# Substitutions in a helical minibinder against RACK1

A phenylalanine side chain projecting from a β-strand is the landmark of this site on arthropod RACK1, a protein of the small ribosomal subunit. Around it lies a hydrophobic surface with charged edges.

Target sequence: MSTETLQLRGTLNGHNGWVTQIATNPKFPDTILSCSRDNTLIIWKLTRDDTNYGVPQKRLKGHSHFISDIVLSSDGNYALSGSWDKTLRLWDLAAGKTTRRFEDHTKDVLSVAFSVDNRQIVSSSRDKTIKLWNTLAHCKFTIVVSCTWQFLVR

Starting binder, 89 residues: SSSSLAKEEAREELKVAKEEIFKQLEQMMEAFKEELRRQVDERSGGLSDEEKKEFMRDMMTLYALGKKMALKMAQVEMDELEFELQQMQ

Modelled complex:
Amino acid sequence: MSTETLQLRGTLNGHNGWVTQIATNPKFPDTILSCSRDNTLIIWKLTRDDTNYGVPQKRLKGHSHFISDIVLSSDGNYALSGSWDKTLRLWDLAAGKTTRRFEDHTKDVLSVAFSVDNRQIVSSSRDKTIKLWNTLAHCKFTIVVSCTWQFLVR
Amino acid sequence: SSSSLAKEEAREELKVAKEEIFKQLEQMMEAFKEELRRQVDERSGGLSDEEKKEFMRDMMTLYALGKKMALKMAQVEMDELEFELQQMQ
Repeated sequence: MSTETLQLRGTLNGHNGWVTQIATNPKFPDTILSCSRDNTLIIWKLTRDDTNYGVPQKRLKGHSHFISDIVLSSDGNYALSGSWDKTLRLWDLAAGKTTRRFEDHTKDVLSVAFSVDNRQIVSSSRDKTIKLWNTLAHCKFTIVVSCTWQFLVR
Repeated sequence: SSSSLAKEEAREELKVAKEEIFKQLEQMMEAFKEELRRQVDERSGGLSDEEKKEFMRDMMTLYALGKKMALKMAQVEMDELEFELQQMQ
């Protein structure tokens, strides 16, 4: 019976800033997406060999500020990113291009998610809202989160 | 040095601030649930059956994913407080 320990299998080098999130999908085990404070995403194809565990397939450029979150659609064809540039972007991974820009938040986008069926998108922002969108970038609902966010160290 | 004592005091303040953030998260999640109930009550009465189905689907999605989003918003605030404390000398 082997003892399970963490072993470094390789390093994926390519970002020029903090990696902020990694997205995977078990249906596509050879693909990893990463996003970064270098304002880009990278699509990685895992090769799992001794010298290169994975190779960058594409670098996705378009956001003008830190990318805070990324998620992969269940079919593996799309990614959704959220950024401090106040936008979300839906990416066609095969084309390496933005298909939709989601513009309604007034401050940093902090997190993003697809619904289970991939037809709805939810985002949160430093503007203290949570928004529900369709995949055509129409904002359907905005929830203003009433909170006392004043967590100042005195 | 005096910065060592200041760091110890800052660590205790971070602990208190994190506890306050968790309390506010609980209050925020309850307010979020109440707002969703209010939206259902206010809008569902004037909708067709198909419009009600879509509206309820949207509300269920907001409820399910909104909890995840609220947790993420709170975590970002805690991380920023910790970073600010690390920048204090």

The binder's second helix covers that residue, target Phe141, along with target Val122 and Ile130, while its first helix reaches target Ile143 and Trp149. All structures and binding effects here come from computation, not measurement.

## Ala31→Glu

Binder Ala31, in the first helix, makes no steady target contact. Predicted binding after Ala31→Glu is on par with the starting design. The glutamate only grazes target Thr148 and Trp149, probably too lightly to matter, and is not kept.

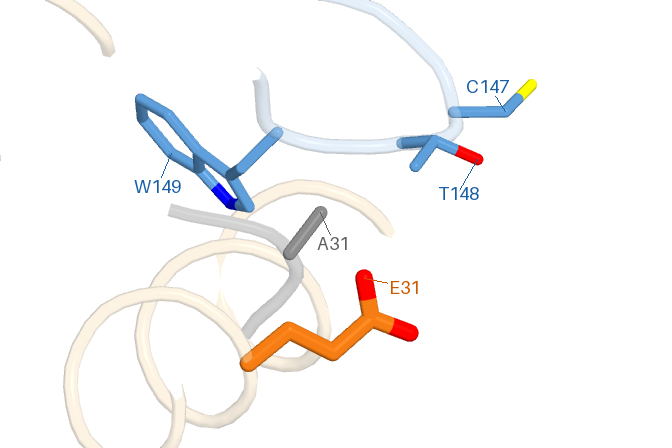
Ala31→Glu near target Cys147, Thr148 and Trp149, with the old side chain gray, the new one orange and target residues blue. Only one of the repeated predictions is pictured each time, with dashes for its possible hydrogen bonds; a bond that most other predictions lack is treated as absent in the text.

## Arg57→Lys

In the second helix, binder Arg57 forms a salt bridge with target Asp117, rests against Gln120 and lies near the like-charged Arg119. With lysine here, predicted affinity is maintained. Lysine preserves the bridge and the Gln120 contact, which may explain the tie. Arginine stays.

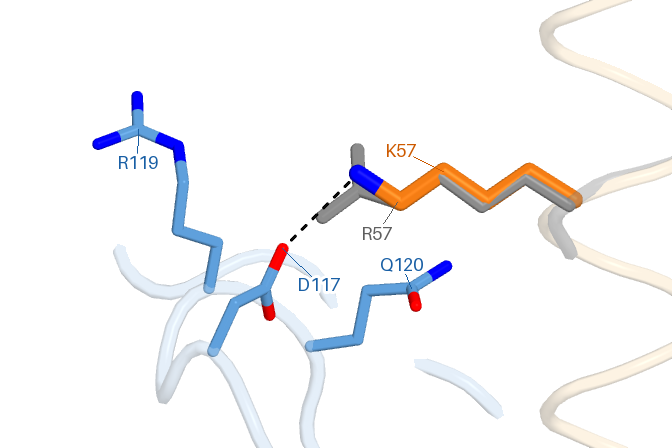
Arg57→Lys beside target Asp117, Arg119 and Gln120.

## Arg57→Thr + Val76→Tyr

This mutant replaces the same arginine and binder Val76, which touches target Leu110. As modelled, the pair appears to impair binding and is dropped. Thr57 only brushes target Gln120, Tyr76 trades target Leu110 for a glancing contact with Arg126, and binder Glu80 loses its bridge to that arginine. Either substitution could be responsible.

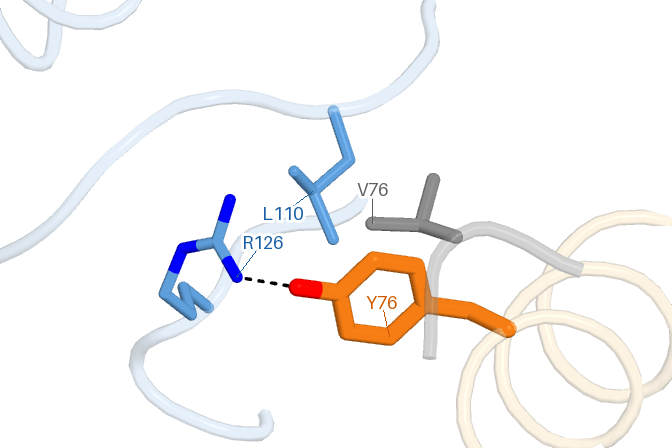
Val76→Tyr with target Leu110 and Arg126.

## Glu13→Phe + Asp58→Asn

Binder Glu13 grazes target Val153 and Arg154. Binder Asp58 forms a salt bridge with target Lys140, hydrogen-bonds to Gln120 and lies against Leu132 and Phe141. Set against the best design so far, this mutant's computed affinity comes out behind.

Phe13 finds no steady partner. Asn58 retains target Gln120 and Leu132 but loses Phe141 and Lys140, and binder Glu54 also loses its bridge to that lysine. Removing the negative charge at 58 is a plausible cause, though not tested alone. Neither change is kept.

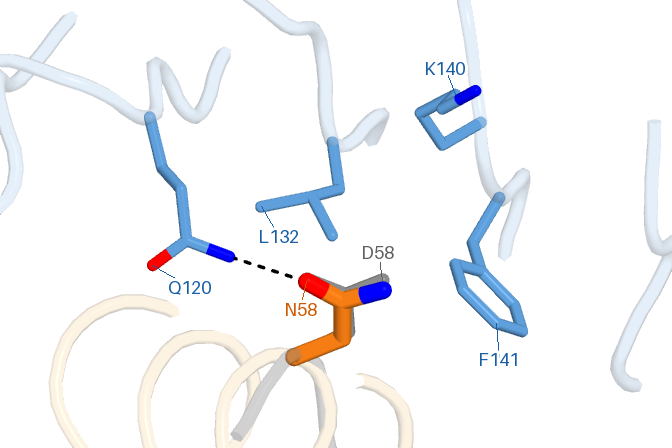
Asp58→Asn among target Gln120, Leu132, Lys140 and Phe141.

## Glu20→Lys + Ile21→Phe

Binder Glu20 and Ile21, in the first helix, have no lasting target contacts. With both replaced, affinity is expected to stay put. Neither new side chain engages the target, so the reversed charge and added ring presumably go unused. Both are set aside.

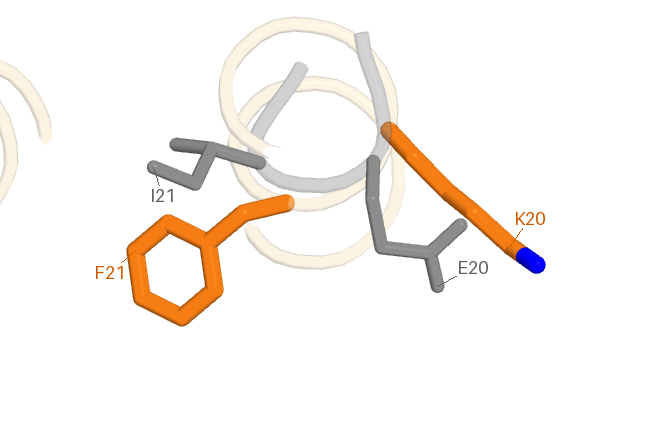
Glu20→Lys + Ile21→Phe, with the old binder laid onto the new pose and no target residue close enough to draw.

## Glu13→Leu

Here binder Glu13, at the fringe of target Val153 and Arg154, changes alone. Modelled binding afterward matches the best design so far. Leucine makes no steady contact, suggesting that the original touch contributes little. Glutamate stays.

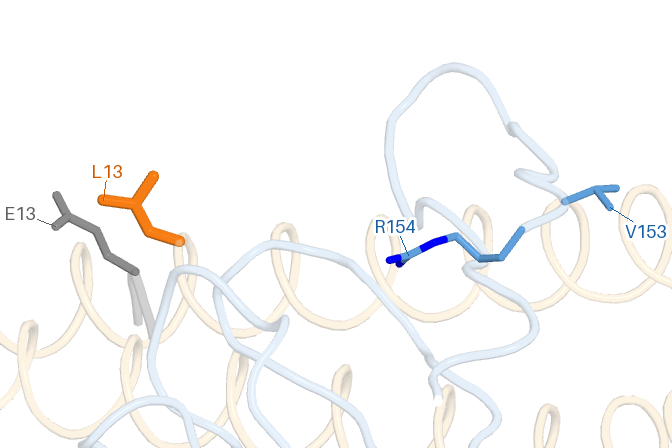
Glu13→Leu near target Val153 and Arg154.

## Glu80→Arg

Binder Glu80, late in the second helix, pairs with target Arg126. On reversing its charge, predicted affinity worsens. Arg80 has no stable partner, the binder shifts, and binder Arg57 loses its bridge to target Asp117, although some new packing forms elsewhere. Repulsion from the target's arginines is the likely reason, and the mutant is discarded.

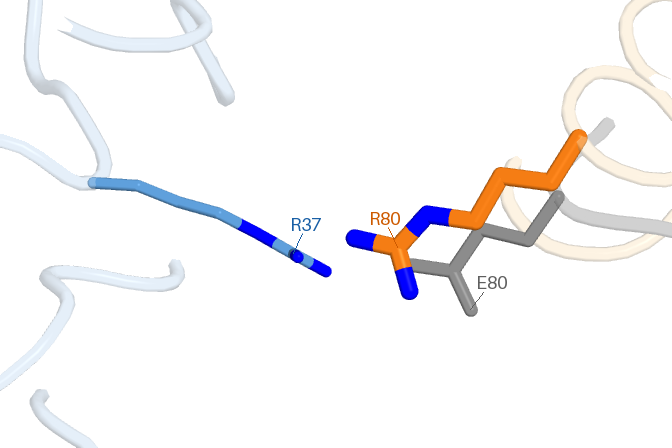
Glu80→Arg near target Arg37, with the old binder laid onto the new pose.

## Glu13→Asp

This substitution shortens binder Glu13, which just reaches target Val153 and Arg154, while preserving its charge. In the model it appears to leave binding unaffected. Asp13 has no steady contact, again suggesting a peripheral position, and is not adopted.

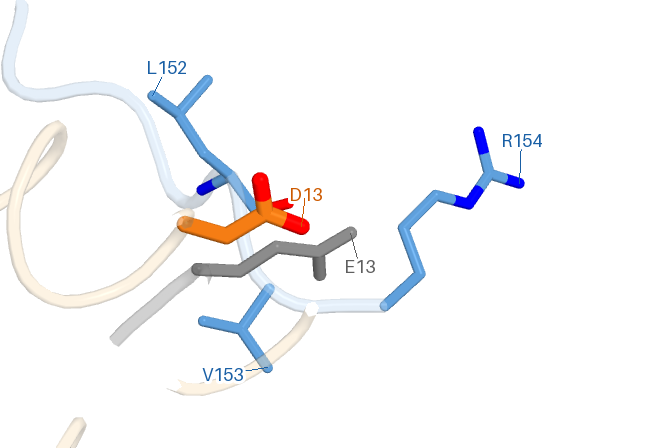
Glu13→Asp near target Leu152, Val153 and Arg154.

## Glu20→Tyr + Ala74→Phe

Aromatic rings replace binder Glu20 and Ala74, neither of which steadily touches the target. The mutant's predicted affinity comes out even, and it is not kept. Neither ring finds a partner. Binder Arg57 loses its bridge to target Asp117, which hints that this bridge is dispensable.

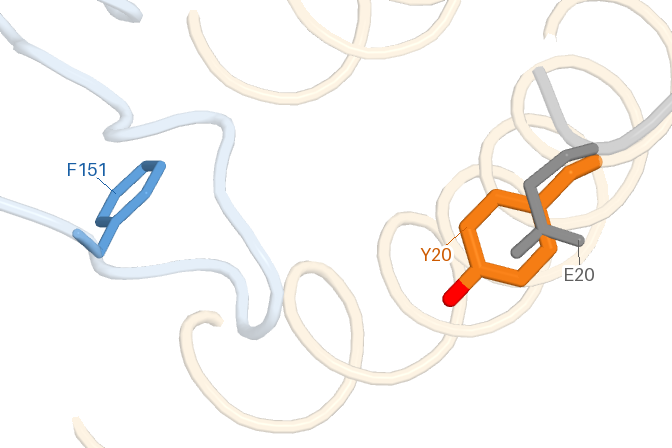
Glu20→Tyr near target Phe151.

## Met59→Val + Met69→Val

Both methionines belong to the binder's second helix. Met59 touches target Phe141, while Met69 spreads over target Ser111, Val112, Ala113, Val122, Ser124 and Ile130. With two valines instead, affinity is expected to increase greatly.

Val59 only skims target Phe141. Val69 keeps most of the methionine's packing and adds a backbone hydrogen bond to target Ser111. The first helix also gains contacts: binder Gln24 and Gln39 bond to the backbone of target Gln150 and Thr142, respectively, and binder Phe32 meets target Ile130. Shorter side chains may let the helices settle closer, though neither valine can be credited alone. This becomes the best design so far, and both are carried forward.

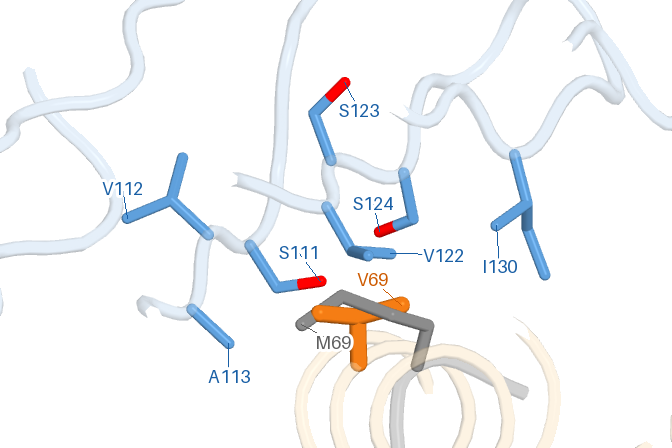
Met69→Val against target Ser111 to Ala113, Val122 to Ser124, and Ile130.

## Gln39→Ser + Leu65→Phe

Binder Gln39 now bonds to the backbone of target Thr142 and touches Ile143, while binder Leu65 sits on target Ala113, Ser115 and Val122. Predicted binding after these substitutions is far worse than that of the best design so far. No reliable pose emerges, so contacts cannot explain the loss. Serine may be too short for the hydrogen bond, or phenylalanine too bulky for the space. Both are rejected.

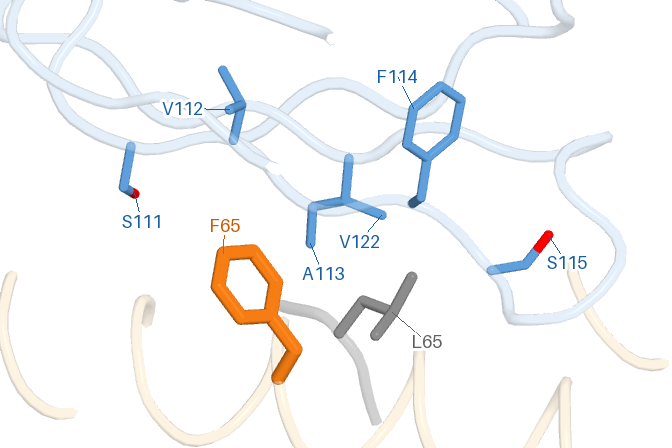
Leu65→Phe with target Ser111 to Ser115 and Val122.

## Ala31→Glu with both valines present

Binder Ala31 now lightly touches target Val145. With glutamate here, computed affinity is maintained. Glu31 lies against target Val145 and Ser146 and hydrogen-bonds to Ser146 and the Cys147 backbone. The cost of stripping water from a carboxylate may cancel these gains. Alanine stays.

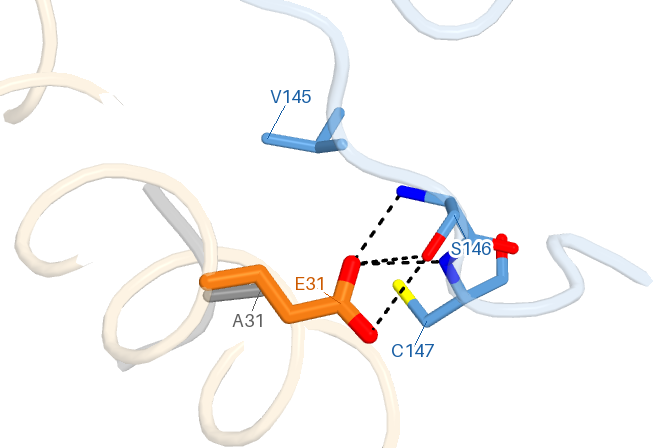
Ala31→Glu beside target Val145, Ser146 and Cys147.

## Arg43→Glu + Val69→Leu

Binder Arg43, in the first helix, leans on target Phe141, and binder Val69 occupies the patch around target Ser111 and Val122. Modelled together, the substitutions appear to impair binding severely and are dropped. The pose is too uncertain to read. Leucine might crowd the patch, or losing the arginine might suffice.

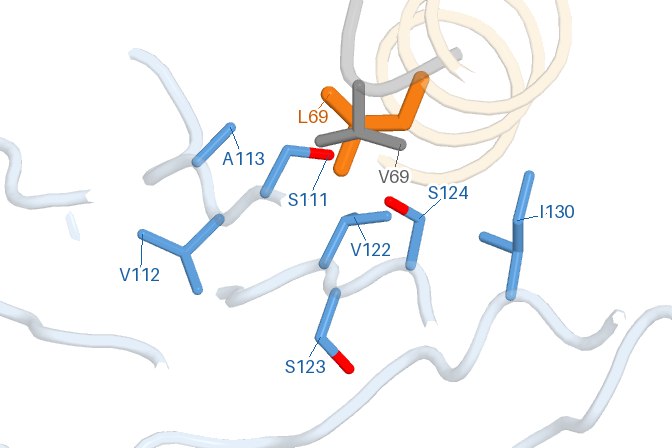
Val69→Leu with target Ser111 to Ala113, Val122 to Ser124, and Ile130.

## Arg43→Met

Now binder Arg43, the neighbour of target Phe141, changes alone. This mutant's predicted affinity comes out far behind. Met43 makes no steady contact, and binder Gln24, Phe32 and Glu35 lose their contacts with target Gln150, Ile130 and Ile143, respectively. Arginine seems to anchor the first helix in a way that a long nonpolar chain cannot, and it stays. Its loss could also account for the previous result.

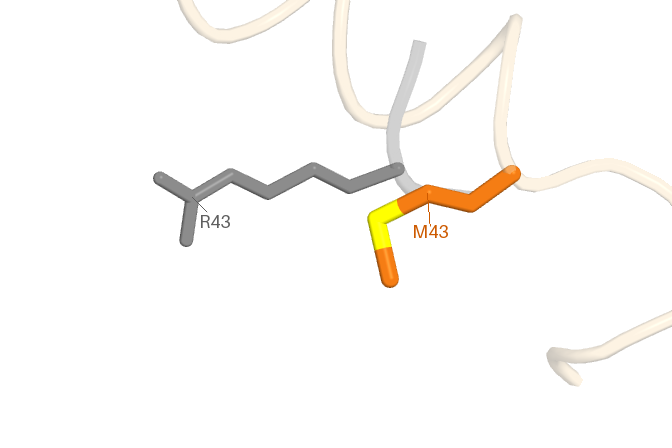
Arg43→Met, with the old binder laid onto the new pose and no target residue close enough to draw.

## Glu35→Thr + Ala74→Thr

Binder Glu35 rests on target Ile143, and binder Ala74 grazes target Trp149. With threonine at both, affinity is expected to decrease sharply. Neither threonine holds a contact, and binder Ile21 and Gln24 let go of target Phe151. Threonine's short reach at 35, or its poor helix propensity at either position, may be responsible. Neither is kept.

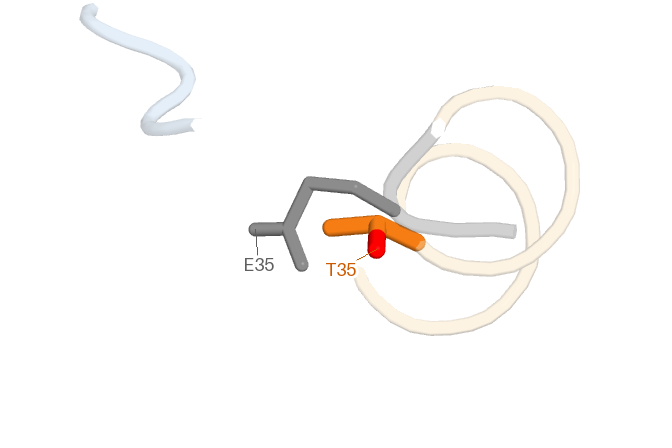
Glu35→Thr, with the old binder superposed on the new pose and no target residue near enough to show.

## Arg57→Met + Ala74→Pro

Binder Arg57 now lies near the like-charged target Lys140, while binder Ala74 just reaches target Trp149. Computed binding after this pair is worse than that of the best design so far. Neither new residue engages the target, and binder Asp58 loses its hydrogen bond to target Gln120. Proline may distort the second helix, but its effect is not isolated. The pair is discarded.

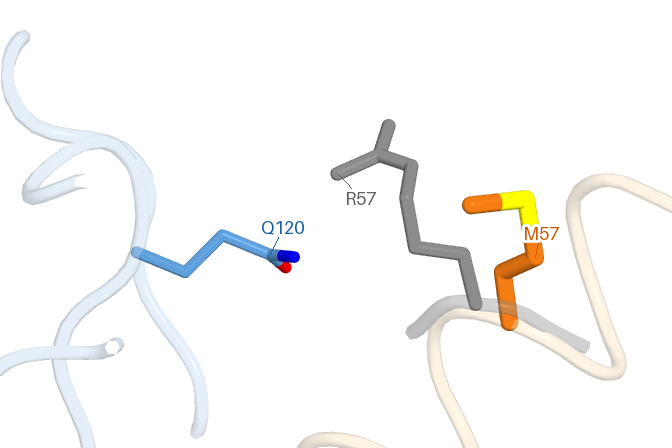
Arg57→Met near target Gln120.

## Ala70→Leu

Binder Ala70, next to Val69, has no steady target contact. With leucine here, predicted affinity improves. Leu70 reaches target Ile130, probably burying hydrophobic surface that alanine is too short to cover. The substitution is kept.

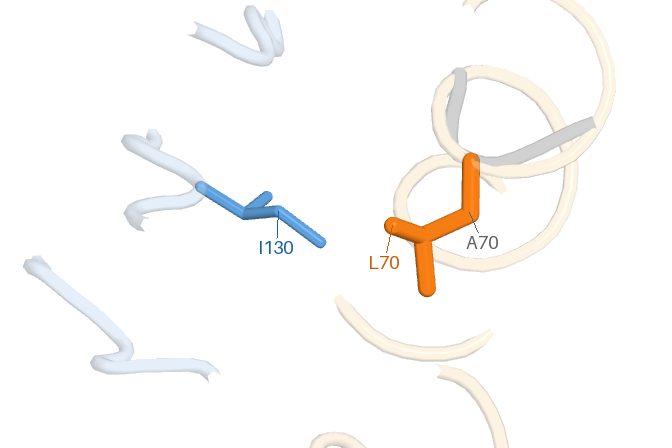
Ala70→Leu beside target Ile130.

## Met59→Val + Met69→Val + Ala70→Leu

The best design overall carries these three substitutions. It is predicted to bind far better than the starting design, with a confidently modelled interface.

Final sequence: SSSSLAKEEAREELKVAKEEIFKQLEQMMEAFKEELRRQVDERSGGLSDEEKKEFMRDVMTLYALGKKVLLKMAQVEMDELEFELQQMQ

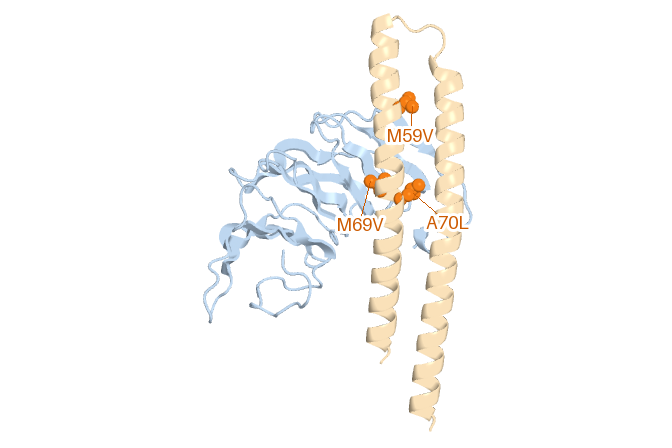
The final complex, with the target pale blue, the binder pale orange and side chains that differ from the start as orange spheres.

## What this target wants

The predictions favor aliphatic side chains sized to fit the target's strands. Binder Leu62, Leu65, Val69 and Leu70 cover the surface around target Val122 and Ile130. Valine is favored over methionine at 59 and 69 when both change together, while 70 benefits from leucine's reach.

They also favor keeping the first helix's long polar residues: binder Arg43 against target Phe141, Glu35 against target Ile143, and Gln24 and Gln39 bonded to the target backbone. Of these, only Arg43 is tested alone. At the edges, acidic residues suit the target's positive charges, with binder Glu54 and Asp58 pairing with target Lys140, binder Glu77 with target Arg126, and binder Glu80 with target Arg37 in the final model.

The computed results argue against arginine at binder position 80 and against replacing Arg43. Less directly, they caution against aromatic bulk at 65 or 76, neutralizing Asp58, and proline in the second helix. Positions 13, 20 and 31 tolerate change but show no predicted gain, even where new hydrogen bonds form.